User: The target is a pyridoxamine 5'-phosphate oxidase family protein from Nocardia.

Its sequence: MGKRVVGTGSESSGDPRALSLVAALELLGYASAGRLIYIRHALPTLHPAGHLLEGGDLIVFLAATASLGPQRQVVSYQADPLDPATGLRWCVLVTGISNEITDPAEQRHYRTVMPLVAGARPRLLRIHPELAERIADLDGVNER

The starting minibinder, 76 residues long: MSKKERKKYFKKMKKMIKKLYKSKNPKKALKKVKKLIKELENDPDVKNYYSDEDWYEILIILKMLSLQLKYELEEE

What site does it cover?

Advisor: Mostly a surface of beta strands. The binder's helix 4 lays I60, M64 and L67 across a hydrophobic patch that includes target I37, I39, V74 and L93, bordered by charged target residues such as R17, E130 and E133. Every structure and binding outcome here is computed, and none is measured.

User: What does I61F/Q68R do in the first round?

Advisor: It underperforms the start in silico, so the start remains the baseline. F61 keeps the contact with target P44 and adds I39. However, Q68 hydrogen-bonds to the backbone of target V74, whereas R68 only grazes that residue. Losing the bond may outweigh the added packing.

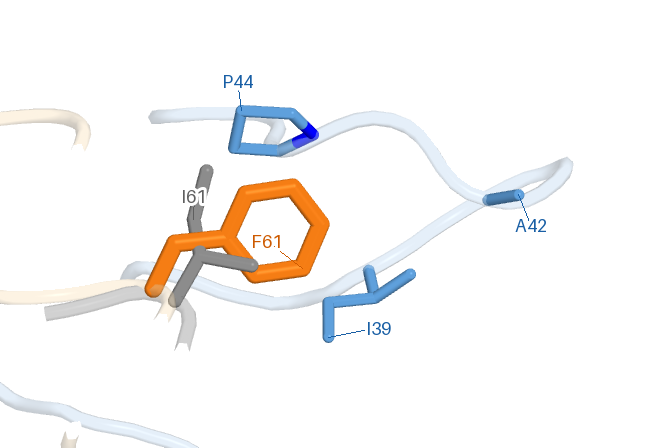
I61F beside target I39, A42 and P44, with the old side chain gray, the new one orange and target residues blue. The close-ups each come from a single predicted structure, whose polar contacts are dashed; the text follows the consensus of the predictions, so the two can differ.

User: And L67F/Y71D?

Advisor: The pair is far less likely to bind, by the model. In the baseline, both positions rest against target V74 and E130, and Y71 hydrogen-bonds to E130. The variant has no reliable placement, so its contacts cannot show which substitution matters.

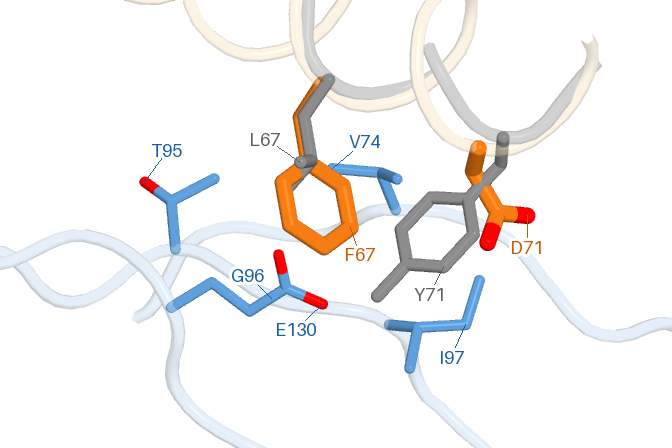
L67F/Y71D overlaid on the earlier pose, near target V74, I97 and E130.

User: How about D52N/E53R?

Advisor: This outperforms the baseline in silico and replaces it. Neither original residue has a steady partner, nor does N52, but R53 reaches target V141. Removing two negative charges near target D137 and D139 may also help, though neither substitution is tested alone.

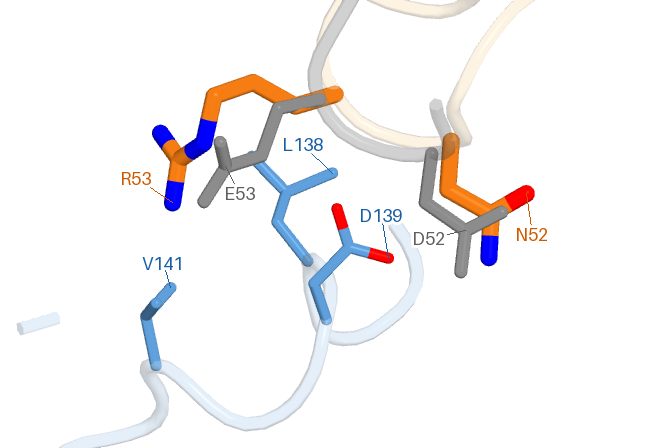
D52N/E53R with target L138, D139 and V141.

User: What happens with I60F/L67R?

Advisor: It underperforms badly in silico. I60 normally sits on target I37 and L93, and L67 on target V74, G96 and E130. No dependable pose emerges, perhaps because added bulk and charge fit this largely nonpolar patch poorly.

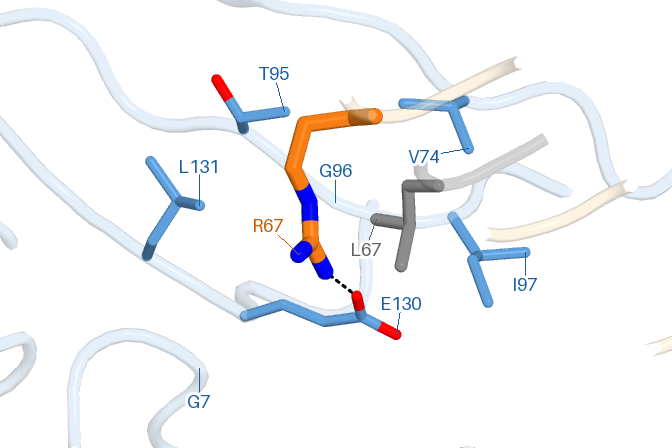
L67R among target V74, T95, G96 and E130.

User: What about R53Q/W55T/Y71E/E75N?

Advisor: By the model, binding becomes far less likely. Positions 53, 55 and 75 lose their respective contacts with target V141, R17 and R72. In a shifted pose, E71 forms a salt bridge with target R72 but gives up the tyrosine's contacts with V74 and E130. The new bridge apparently cannot offset these losses.

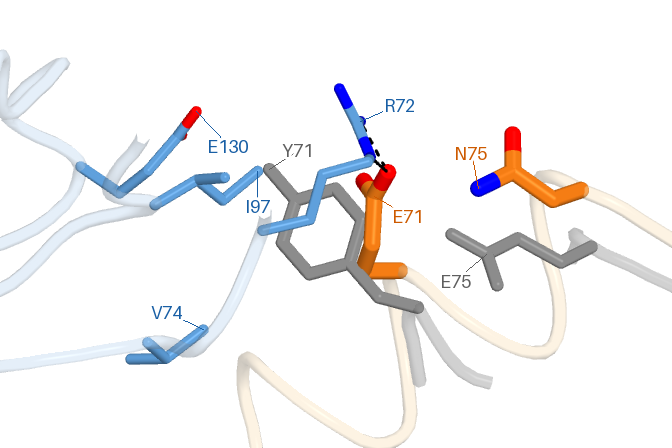
Y71E/E75N near target R72, V74, I97 and E130.

User: How does R53Y/L59E/M64L/L67Q fare?

Advisor: It underperforms by a wide margin in silico and cannot be placed with confidence. The baseline's M64 lies at the heart of the site, against target I37 to I39 and V74 to S76. A shorter, branched leucine may fit less well there, but the other substitutions cloud the cause.

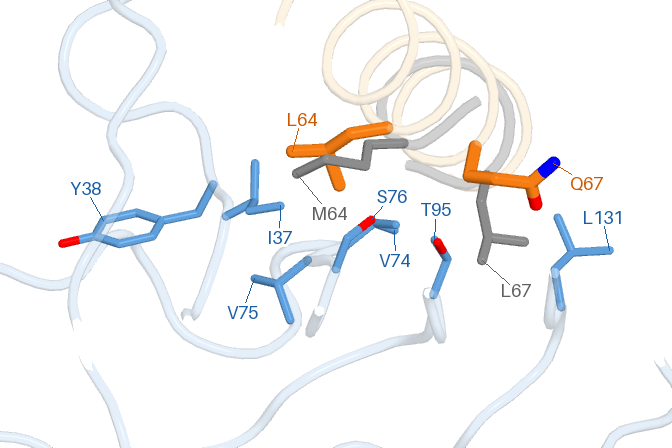
M64L/L67Q with target I37, Y38, V74 and S76.

User: And W55Q/L67Y?

Advisor: This variant is much less likely to bind, by the model, and its pose is uncertain. It removes the tryptophan lying against target R17 and puts a larger ring where leucine meets target V74. Either could be responsible.

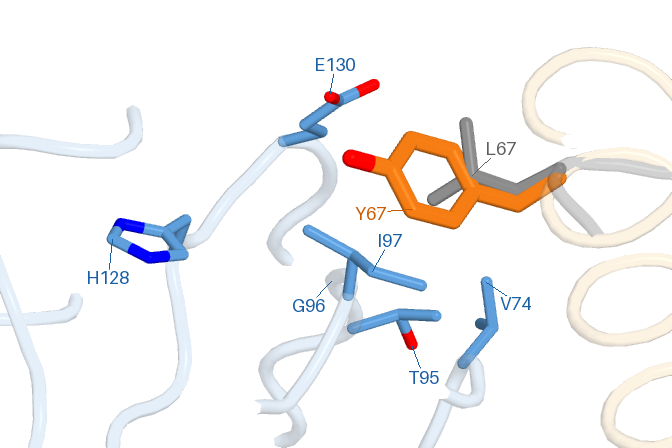
L67Y superimposed on the earlier pose, beside target V74, G96 and E130.

User: What comes of K63N/Y71V?

Advisor: It strongly underperforms in silico. N63 replaces a salt bridge to target E133 with a hydrogen bond. V71 only brushes target R72 and I97, losing the tyrosine's bond to E130. The pose shifts and binder Q68 loses its bond to the target V74 backbone, suggesting a disturbance along the helix.

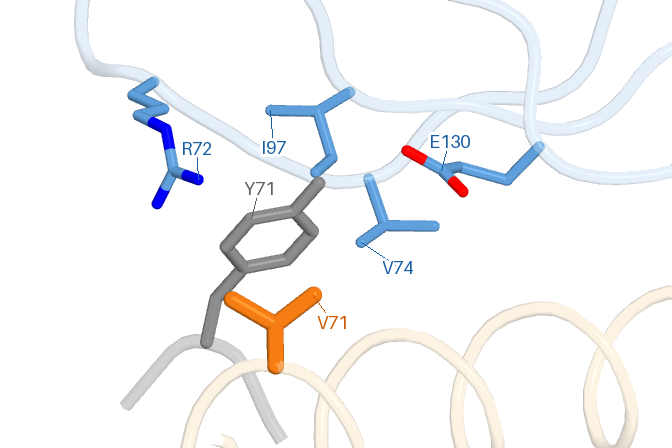
Y71V with target R72, V74, I97 and E130.

User: What does N52H/E57P/L59F/L67D give?

Advisor: A design far less likely to bind, by the model, with no trustworthy pose. Proline may disrupt helix 4, and aspartate brings a charge to where L67 covers target V74. The original residues at 52, 57 and 59 make little or no target contact.

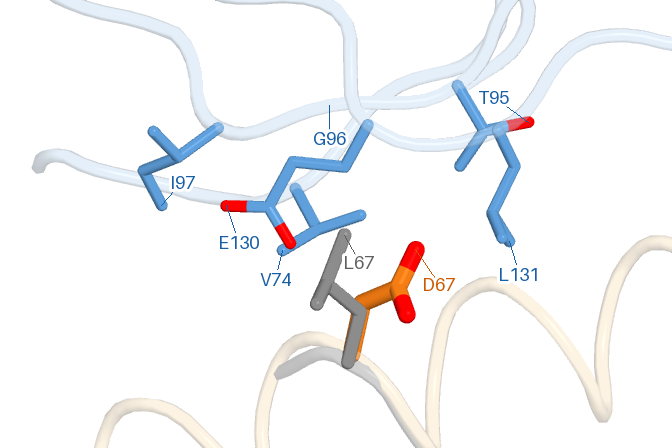
L67D laid onto the earlier pose, near target V74, T95 and E130.

User: And the round with Y56N/I60T/L67M/Y71D?

Advisor: It is more likely to bind, by the model, and becomes the baseline. The pose shifts. N56 and T60 give up some hydrophobic packing, but both hydrogen-bond to target R17 while retaining target I135 and L93, respectively. M67 keeps leucine's partners and adds target T95. D71 trades the hydrogen bond to target E130 for a salt bridge with R72. Elsewhere, binder Y21 and K22 gain target A42, and binder E41 gains target P16.

Small polar groups plausibly suit the arginines at the rim, while flexible methionine adapts to the strands. No single substitution earns the credit, and Y71D also appears in the unsuccessful second round, so its company seems to matter.

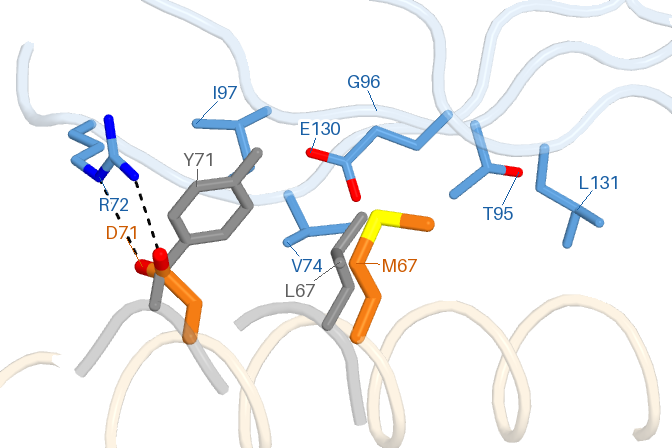
L67M/Y71D among target R72, V74, T95 and E130.

User: How does K22M/I61V/M64Q/M67Y compare?

Advisor: In silico, it greatly underperforms the new baseline. Q64 hydrogen-bonds to target S76 and the I37 backbone but loses packing against Y38 and I39, so polar bonds may be a poor exchange here. Y67 also leaves target T95 and G96 for L131, and M22 loses target A42, although V61 adds target I39.

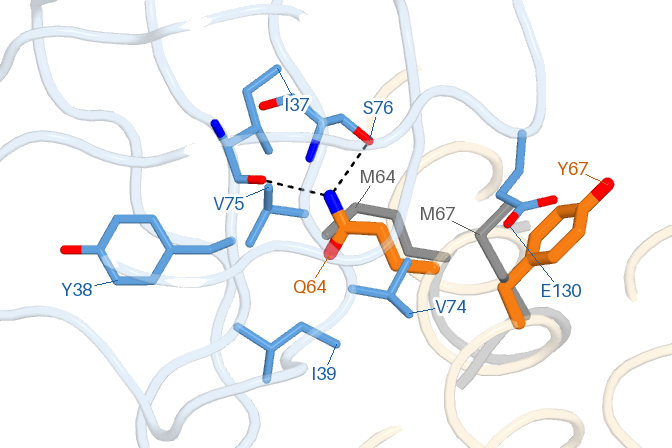
M64Q/M67Y with target I37, I39, V74, S76 and E130.

User: What about Y21V/N56M?

Advisor: The model makes this much less likely to bind. V21 still touches target I39 and A42. M56 settles against target C91, L93 and I135, abandoning the hydrogen bonds to R17. As the pose moves, binder L59 and T60 lose their hold on that arginine too, suggesting that the network around it matters.

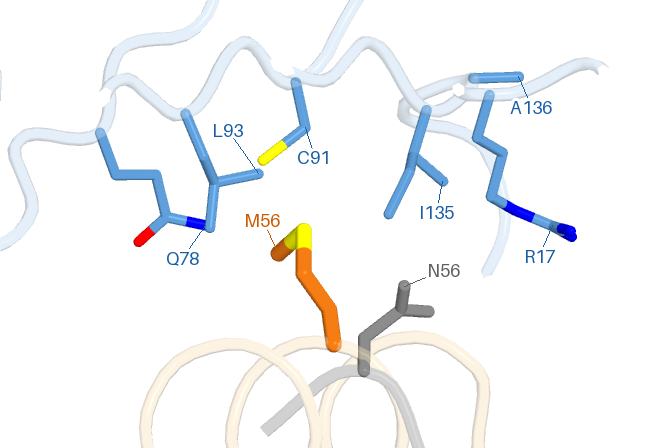
N56M near target R17, C91, L93 and I135.

User: And E41D/L59Y/T60I/M64R?

Advisor: It underperforms severely in silico, without a convincing pose. Isoleucine cannot supply T60's hydrogen bond to target R17, and arginine introduces charge into M64's hydrophobic seat. Both are plausible causes, though the other substitutions also alter residues touching the target's D15 to R17 loop.

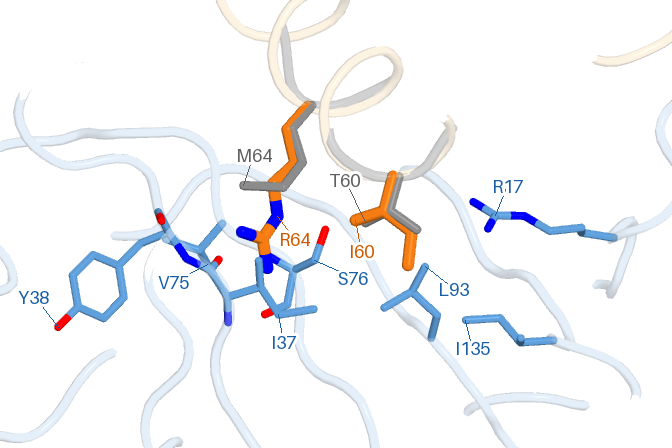
T60I/M64R overlaid on the earlier pose, with target R17, I37, S76 and L93.

User: What is the result of Y21K/E41N/L59E/M64Q?

Advisor: Binding is again far less likely, by the model. Binder Y21, L59 and M64, which lean on target I39, R17 and the central strands, all become charged or more polar. Lost packing is a reasonable guess, but the new contacts are too uncertain to read.

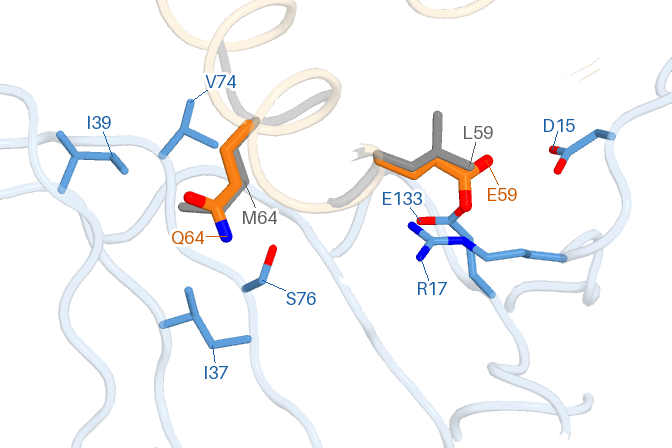
L59E/M64Q placed on the earlier pose, near target R17, I37, V74 and E133.

User: How about V33S/E75R?

Advisor: It outperforms the baseline in silico, and both substitutions carry forward. Position 33 has no steady target contact before or after. R75 lies against target R72, replacing a salt bridge with neighboring positive charges, and binder E41 comes near the similarly negative target E133. These contacts do not explain the gain.

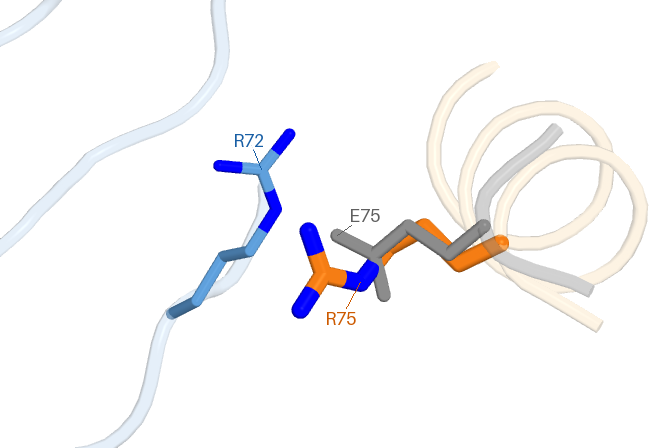
E75R beside target R72.

User: And K18R/K35L/K63P/M64F?

Advisor: It underperforms heavily in silico, and its placement is unresolved. Proline removes K63's salt bridges to target D15 and E133 and may distort the helix, while rigid phenylalanine may crowd M64's site. Binder K18 only skims target A42 in the baseline, and K35 has no steady partner.

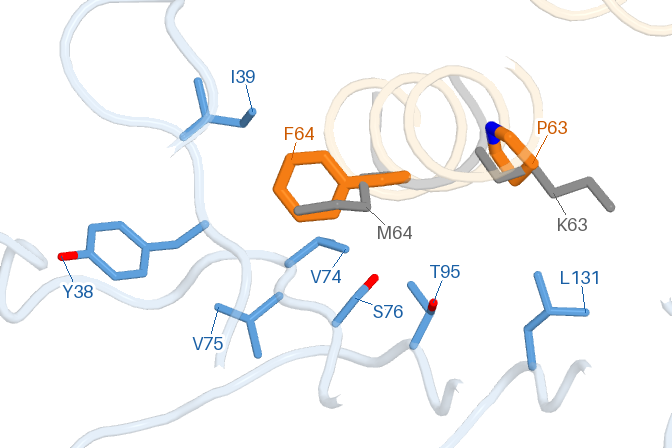
K63P/M64F superimposed on the earlier pose, with target Y38, I39, V74 and L131.

User: Which design is best overall?

Advisor: The one carrying V33S/D52N/E53R/Y56N/I60T/L67M/Y71D/E75R, which is far more likely to bind than the start, by the model, and has a confidently predicted interface.

Its sequence: MSKKERKKYFKKMKKMIKKLYKSKNPKKALKKSKKLIKELENDPDVKNYYSNRDWNEILTILKMLSMQLKDELERE

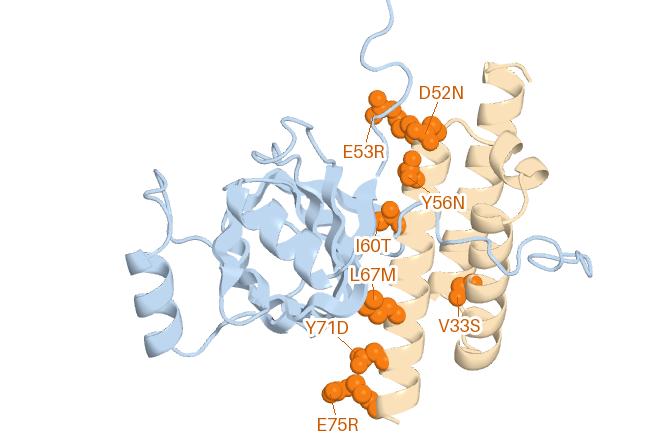
The whole final complex, with the target pale blue, the binder pale orange and side chains that differ from the start as orange spheres.

User: What does this target want from a binder?

Advisor: The predictions favor a helix with a flexible hydrophobic center: M64 between target I37 to I39 and V74 to S76, and methionine or leucine at 67 over target V74. Binder I61 and Y21 extend the packing to target P44 and I39.

Around that center, they favor polar partners: N56 and T60 for target R17, K63 for target D15 and E133, and Q68 for the target V74 backbone. D71 pairs with target R72, though an acid there comes out ahead only alongside N56, T60 and M67.

They disfavor variants with aromatic, charged or polar residues at 64 or 67, proline within helix 4, or a broken network around target R17. Since every round combines substitutions, these preferences at individual positions remain inferences.